# A nanobody and a nucleotidyltransferase domain, residue by residue

The starting design is a 124-residue nanobody that cannot be placed reliably on its target, a nucleotidyltransferase domain-containing protein from Acidaminococcaceae. Every structure here is predicted, and every binding outcome is inferred from those structures rather than measured.

Target sequence: MCKMIHFKDGKYVADIKYKYIQNIVKQAEQCKHINRIMLFGSSLEERCTDKSDIDIAVFGDKTREKYLVSKEFKDFHHRVFRYDMDQEYDILYFVDGKKYEGMIMQNIYNGLEIYRRAGA

Starting nanobody: EVQLVESGGGLVQPGGSLTLSCAASGFTLSDFAMAWYRQAPGKKRELVAGILSDGTTSYMDSVKGRFTISRDNAKNSVYLQMNSLRAEDTAVYYCATSGPYLFGGGVRLKFDLWGQGTLVTVSS

The predicted pose of the binder on its target:
């Protein structure tokens, strides 16, 4: 179990993941094709441990096909991972403005928006 | 089959140098992050050095300026050049990769594939 600390707007995250979440936001600001990021999973819960993955959903303006080959998104992944390569991440990608269905999407939509590009 | 095979470990005197090699088979190394970890007896495994697919490197504080990680894409290999070795560098060194786990809907940033290790002993 971990302590929960305030992130923003009355929403809380696991204290042991706070620094990694701040780094994700910092690196997203440097990528013009990321519109918003939702945090979900154990980083929002007291059950979070040092071994827990950080689960995020990235919503961007490229198709999934273009996302996987894009230098800008590769650079984002590299900057996130190099901060502490012992921390594990699952990063899902979605096209912003497109509607998605399913249980995983409900968890993502009910998660915490940690980043939104100005004007997005 | 995918594999990582380390080599180059051995006994060396303090202040000496050693080059570790890690050969990848079954996948193209240049597409993935690679790292060297080490583990001394009774200690936790620790990240020594990493290299990302774009060539960006990272080092633990105690090895900065002494160790250099590099990649040779033509040989599908990663190296750790270790200079000015100290007794506290004695450990089993492991090569690891984020591997071929990339797939269509996103990415996973973790080291999932490991070699068997090579022993480095720094002793007078």
């Amino acid at each position: 179990m971990c302590k929960m600390i305030h992130f923003k707007d009355g929403k809380y995250v696991a204290d042991i993941k706070y620094k990694y979440i701040q780094n994700i936001v910092k690196q997203a600001e440097q990528c013009k094709h990321i519109n918003r990021i939702m945090l979900f999973g154990s980083s929002l819960e007291e059950r979070c441990t040092d071994k827990s993955d950080i689960d995020i959903a990235v919503f961007g303006d490229k198709t999934r096909e273009k996302y996987l080959v894009s230098k800008e998104f590769k650079d984002f992944h590299h900057r996130v991972f190099r901060y502490d390569m012992d921390q594990e991440y699952d990063i899902l990608y979605f096209v912003d403005g497109k509607k998605y269905e399913g249980m995983i999407m409900q968890n993502i939509y009910n998660g915490l928006e940690i980043y939104r590009r100005a004007g997005a | 089959e995918v594999q990582l095979v380390e080599s180059g470990g051995g006994l060396v005197q303090p202040g000496g140098s050693l080059t570790l090699s890690c050969a990848a088979s079954g996948f193209t190394l240049s597409d993935f992050a690679m790292a060297w970890y080490r583990q001394a007896p009774g200690k936790k495994r620790e990240l020594v050095a990493g290299i990302l697919s774009d060539g960006t490197t990272s080092y633990m504080d105690s090895v900065k300026g002494r160790f250099t990680i590099s990649r040779d894409n033509a040989k599908n290999s990663v190296y750790l050049q270790m200079n000015s070795l100290r007794a506290e560098d004695t450990a089993v060194y492991y090569c690891a990769t984020s591997g071929p786990y990339l797939f269509g809907g996103g990415v996973r940033l973790k080291f999932d594939l490991w070699g068997q290790g090579t022993l480095v002993t720094v002793s007078s």

Numbering runs sequentially along each chain and follows no antibody scheme. Each variant is built from, and compared with, the best design so far, called the working design.

## The CDR3 and CDR2 loops

The first variant, p.Lys110Asn, replaces a CDR3 lysine whose partners are unknown. Computed binding goes down. Asparagine is shorter and uncharged, but the binder's placement remains uncertain, so no contact explains the loss.

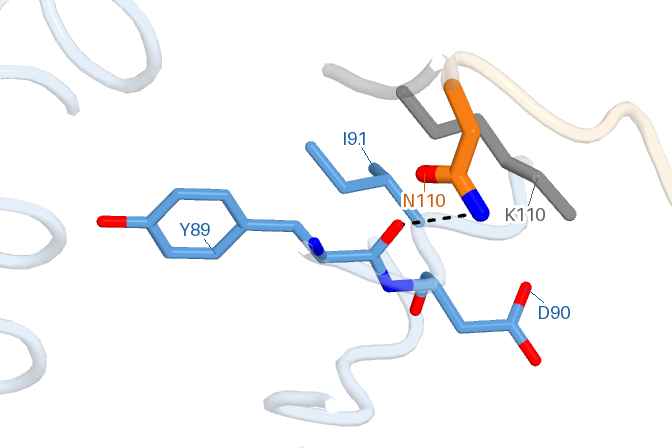
The substitution p.Lys110Asn, with the old binder overlaid on the new pose, the old side chain gray, the new one orange, and target Tyr89, Asp90 and Ile91 blue. Throughout, dashed lines are the polar contacts of just the one model drawn; only those that persist from model to model count as bonds in the text.

In CDR2, p.Thr56Ser trims a methyl group from another residue with no assignable contacts. The ranking is essentially unchanged, and threonine stays. The pose is still too uncertain to interpret.

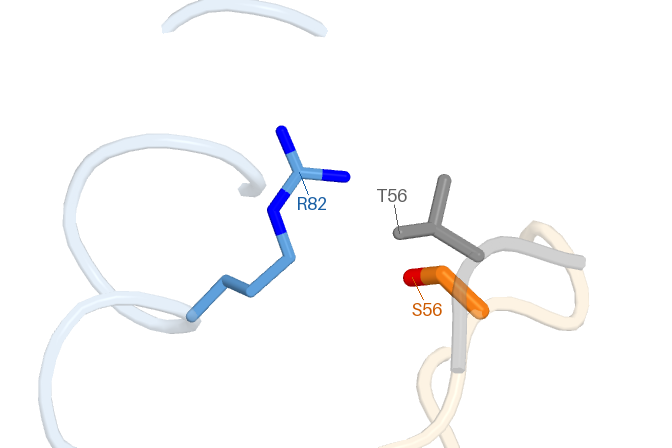
The substitution p.Thr56Ser beside target Arg82.

Next, p.Leu109Ile + p.Lys110Asn alters adjacent CDR3 residues, neither with known partners. This variant ranks lower and again has no dependable pose. Since p.Lys110Asn is unfavorable alone, isoleucine's own effect is unclear.

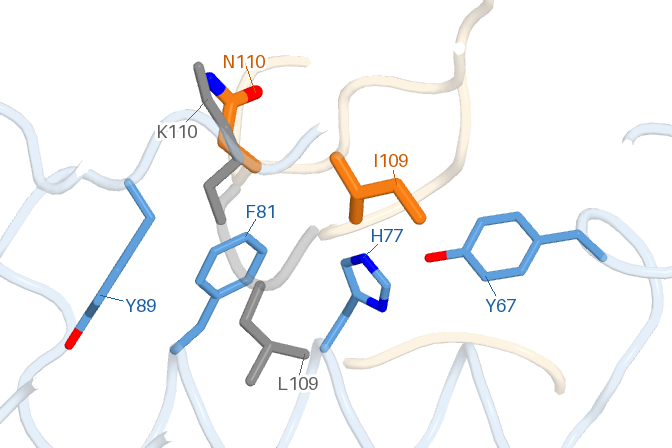
The pair p.Leu109Ile + p.Lys110Asn near target Tyr67, His77, Phe81 and Tyr89, with the old binder overlaid on the new pose.

With p.Gly104Gln, a CDR3 glycine of unknown contacts acquires a polar side chain. Computed binding goes up, making this the working design. The binder now has a credible pose, although Gln104 makes no consistent target contact. Replacing a flexible glycine may help by restricting the loop's shape.

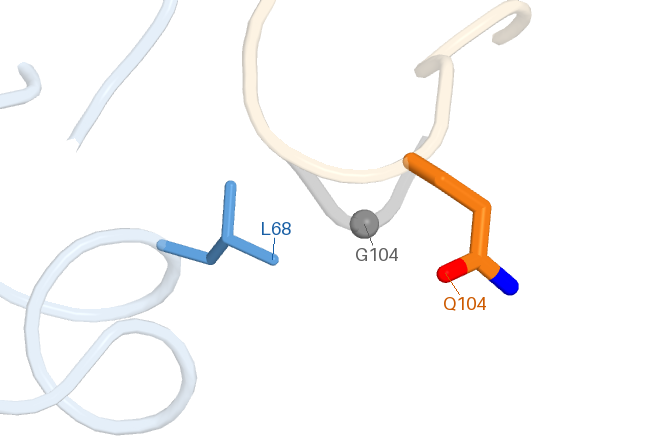
The substitution p.Gly104Gln with target Leu68.

## The target's strand and nearby Met85

The variant p.Val107Ile enlarges a CDR3 residue that rests against target His77 and Ile91 and shares a backbone hydrogen bond with Ile91. It is predicted to impair binding. The pose becomes unreliable, perhaps because the extra carbon crowds the paired backbones.

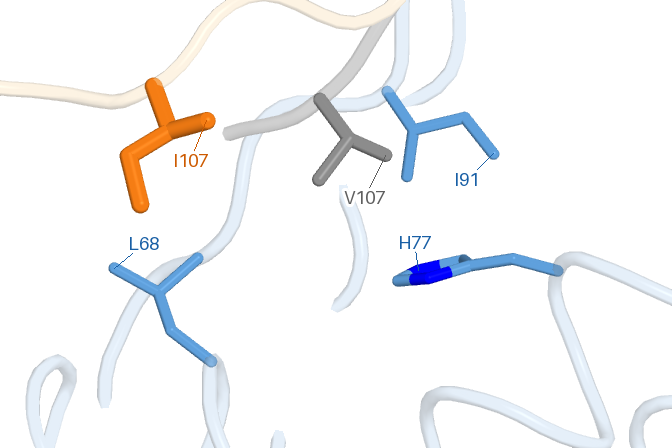
The p.Val107Ile variant overlaid on the earlier pose, with target Leu68, His77 and Ile91.

Binder Ser58, in CDR2, only grazes Met85 in a target loop, and p.Ser58Trp puts a large ring there. The variant ranks lower. It cannot be placed with confidence, which may mean that tryptophan lacks room.

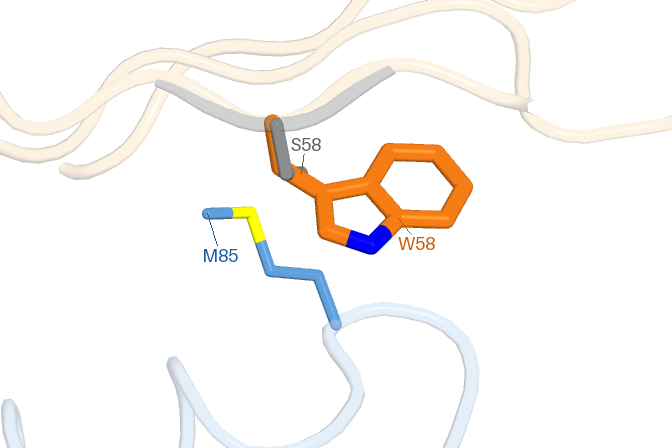
The p.Ser58Trp variant overlaid on the earlier pose, with target Met85.

Back in CDR3, p.Gly105Glu changes a residue whose backbone hydrogen-bonds to that of target Tyr93. It is predicted to improve binding and joins Gln104 in the working design. Glu105 keeps the bond and also lies against target Arg64. Its negative charge plausibly suits that positive neighbor, though no salt bridge is evident.

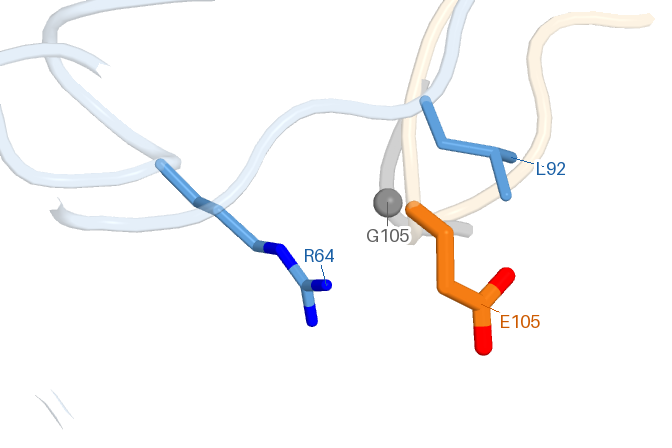
The substitution p.Gly105Glu with target Arg64 and Leu92.

The pair p.Glu105Trp + p.Leu109Val replaces that glutamate along with binder Leu109, which nestles among target His77, Phe81, Tyr89 and Ile91 and pairs its backbone with Tyr89. Computed binding goes down sharply, so neither is kept. No trustworthy pose remains. Losing the charge beside Arg64, adding a bulky ring or shortening the leucine could each be responsible.

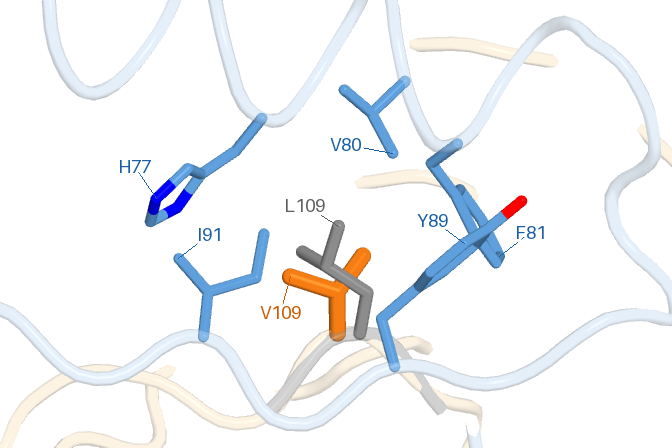
The p.Leu109Val half of the pair, with target His77, Val80, Phe81, Tyr89 and Ile91.

## The target surface from His78 to Met85

In p.Leu52Ile + p.Phe111Leu, the CDR2 leucine being replaced touches target His78, Arg82 and Met85, while the CDR3 phenylalanine touches Phe81 and Met85. The pair ranks lower. Its placement is uncertain; altered branching or the missing ring may loosen the packing, but their effects cannot be separated.

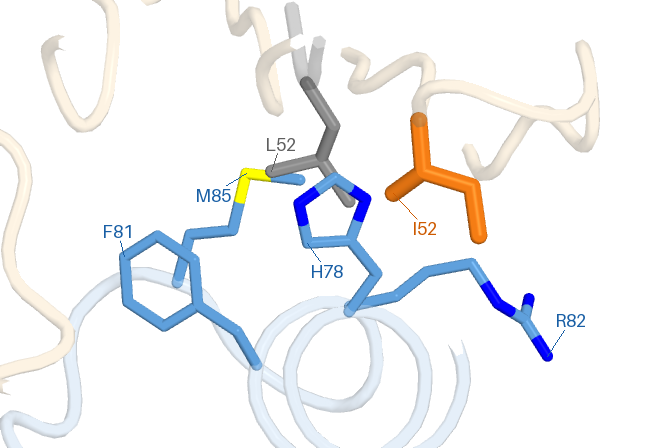
The p.Leu52Ile half of the pair, with target His78, Phe81, Arg82 and Met85.

The variant p.Thr56Trp + p.Ser98Thr changes a CDR2 threonine that just brushes target Arg82 and Met85, and a CDR3 serine with no consistent partner. Computed binding goes up greatly, and both enter the working design.

Trp56 now lies against Arg82 and Met85, while Thr98 reaches target Phe81. Elsewhere, binder Arg108 meets target Asp90, binder Lys110 forms a salt bridge with target Asp53, and binder Phe111 loses its Met85 contact but gains a backbone hydrogen bond to target Glu88. A broad indole suits the long arginine and methionine side chains, and threonine's methyl suits an aromatic neighbor. Either or both may drive the gain.

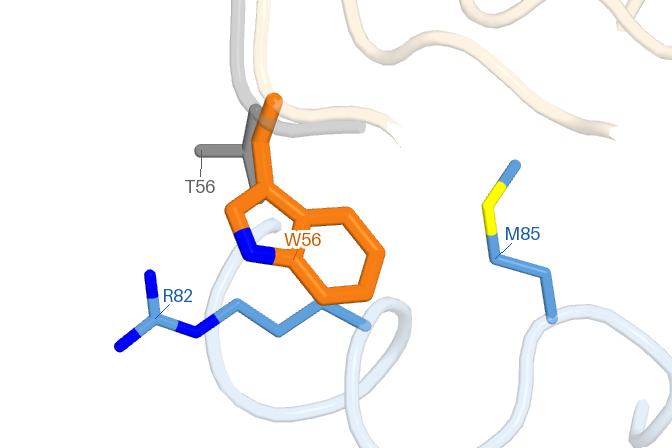
The p.Thr56Trp half of the pair, with target Arg82 and Met85.

Nearby in CDR2, p.Asp54Tyr replaces a small acid that leans on target His78. The variant ranks far lower. Tyr54 still touches His78, but the binder's framework Leu47 loses target Asp86, and Phe111 returns to Met85 while giving up its Glu88 bond. These distant changes suggest that added bulk or lost charge shifts how the binder sits.

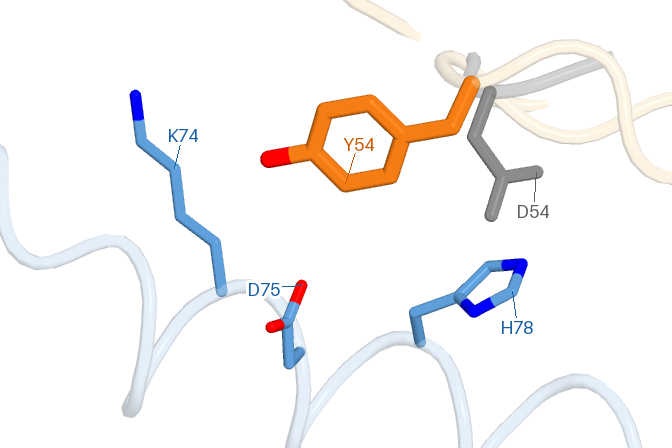
The substitution p.Asp54Tyr with target Lys74, Asp75 and His78.

Binder Ser53 hydrogen-bonds to the same target histidine, and p.Ser53His exchanges its hydroxyl for a ring. This is predicted to impair binding. His53 presses against target Lys74 and His78 without that bond. Although binder Phe111 regains Met85, Leu47 loses it, Leu52 leaves target Phe81, and the Lys110 salt bridge disappears. A small polar group probably fits here with less disturbance.

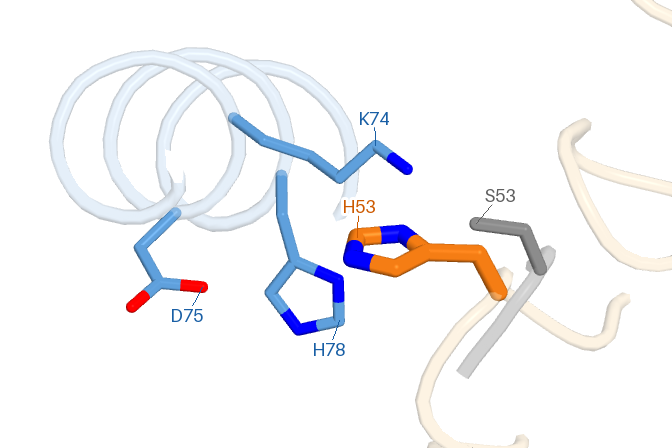
The substitution p.Ser53His with target Lys74, Asp75 and His78.

## The rim and center of the interface

The substitution p.Gln104Val revisits a CDR3 position that now lightly touches target Arg64. Computed binding goes up, and valine is carried forward. Val104 only skims target Arg64 and Leu68, while binder Asp54 gains a hydrogen bond to target His78 and binder Arg108 loses Asp90. Such light contact explains little. Valine's branched side chain may restrain the loop further, consistent with glutamine outranking glycine.

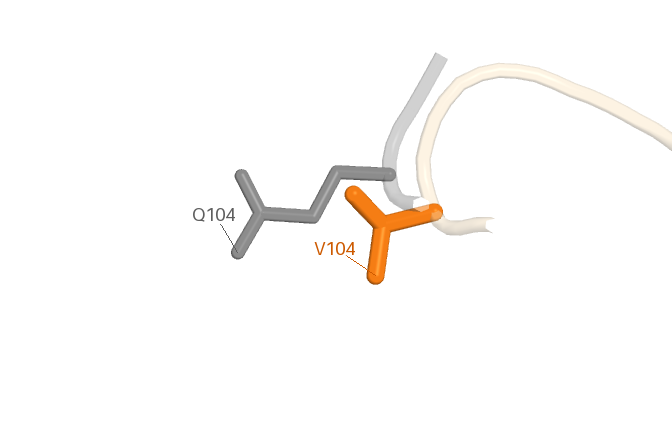
The substitution p.Gln104Val, with no target residue near enough to be drawn.

At the base of CDR2, p.Gly50Ile adds a branched side chain where glycine scarcely reaches target Met85. The variant ranks far below the working design. Its pose is no longer dependable, suggesting that isoleucine crowds either the target or the binder's own neighboring residues.

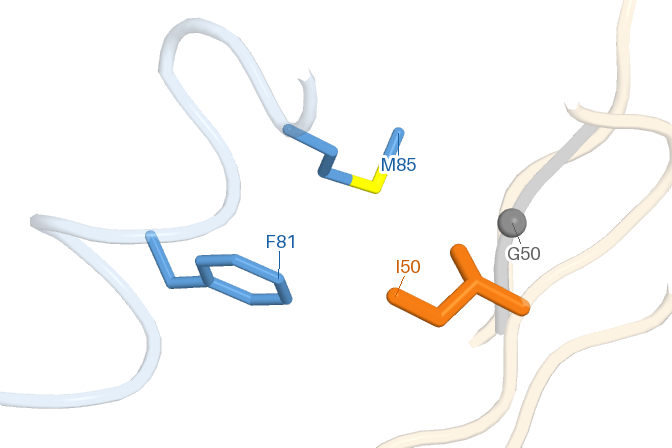
The substitution p.Gly50Ile with target Phe81 and Met85.

In CDR3, p.Leu109Phe enlarges the leucine that now contacts target His77, Phe81 and Tyr89 and pairs with the Tyr89 backbone. Computed binding goes down steeply. Phe109 keeps these interactions and adds target Ile91, and binder Lys110 gains packing against target Asp53, but binder Asp54 loses its hydrogen bond to His78. The contacts hardly account for so large a drop; the rigid ring may strain a site that leucine already fills.

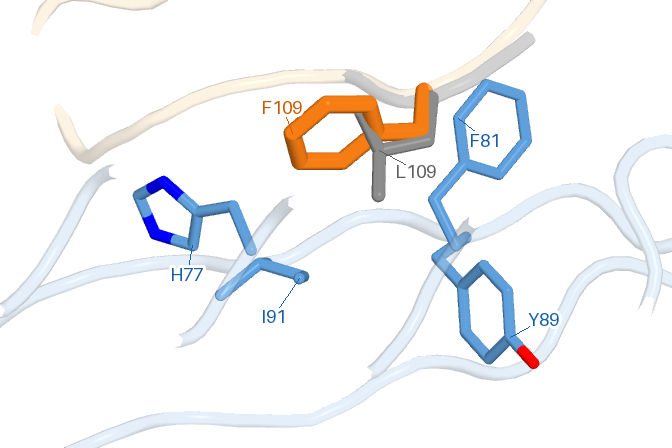
The substitution p.Leu109Phe with target His77, Phe81, Tyr89 and Ile91.

## The whole interface

The best design overall carries p.Thr56Trp + p.Ser98Thr + p.Gly104Val + p.Gly105Glu relative to the start. It ranks far higher than the starting nanobody, and its interface is predicted with confidence.

Final nanobody: EVQLVESGGGLVQPGGSLTLSCAASGFTLSDFAMAWYRQAPGKKRELVAGILSDGWTSYMDSVKGRFTISRDNAKNSVYLQMNSLRAEDTAVYYCATTGPYLFVEGVRLKFDLWGQGTLVTVSS

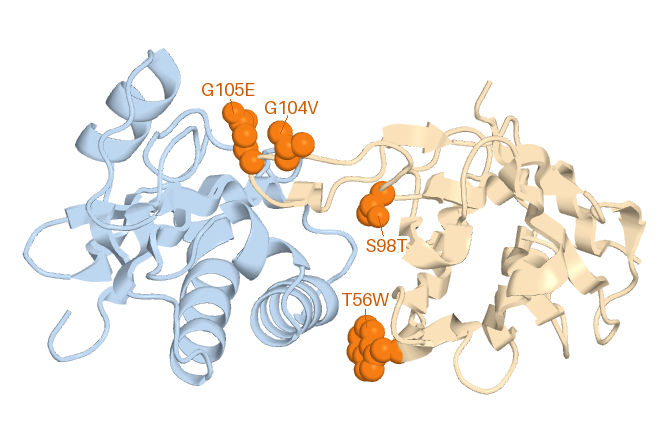
The final complex, with the target pale blue, the binder pale orange, and side chains that differ from the start as orange spheres.

The predictions favor a CDR3 that runs along the target's strand, with binder positions 105, 107 and 109 making backbone hydrogen bonds to Tyr93, Ile91 and Tyr89 respectively. Among the side chains tried, they prefer valine at 104, glutamate at 105 beside target Arg64, valine at 107, leucine at 109, and lysine at 110 opposite target Asp53.

Against the target's Phe81, Arg82 and Met85, they favor nonpolar packing from binder Leu52, Trp56, Thr98 and Phe111, though this evidence comes from paired substitutions. Target His78 is best served by the small hydrogen-bonding side chains of binder Ser53 and Asp54. Framework Tyr37 and Leu47 meet target Asp86, but neither is varied here.

The predictions disfavor extra bulk at binder positions 50, 53, 54, 58, 107 and 109. Even where a larger side chain touches more of the target, computed binding can go down.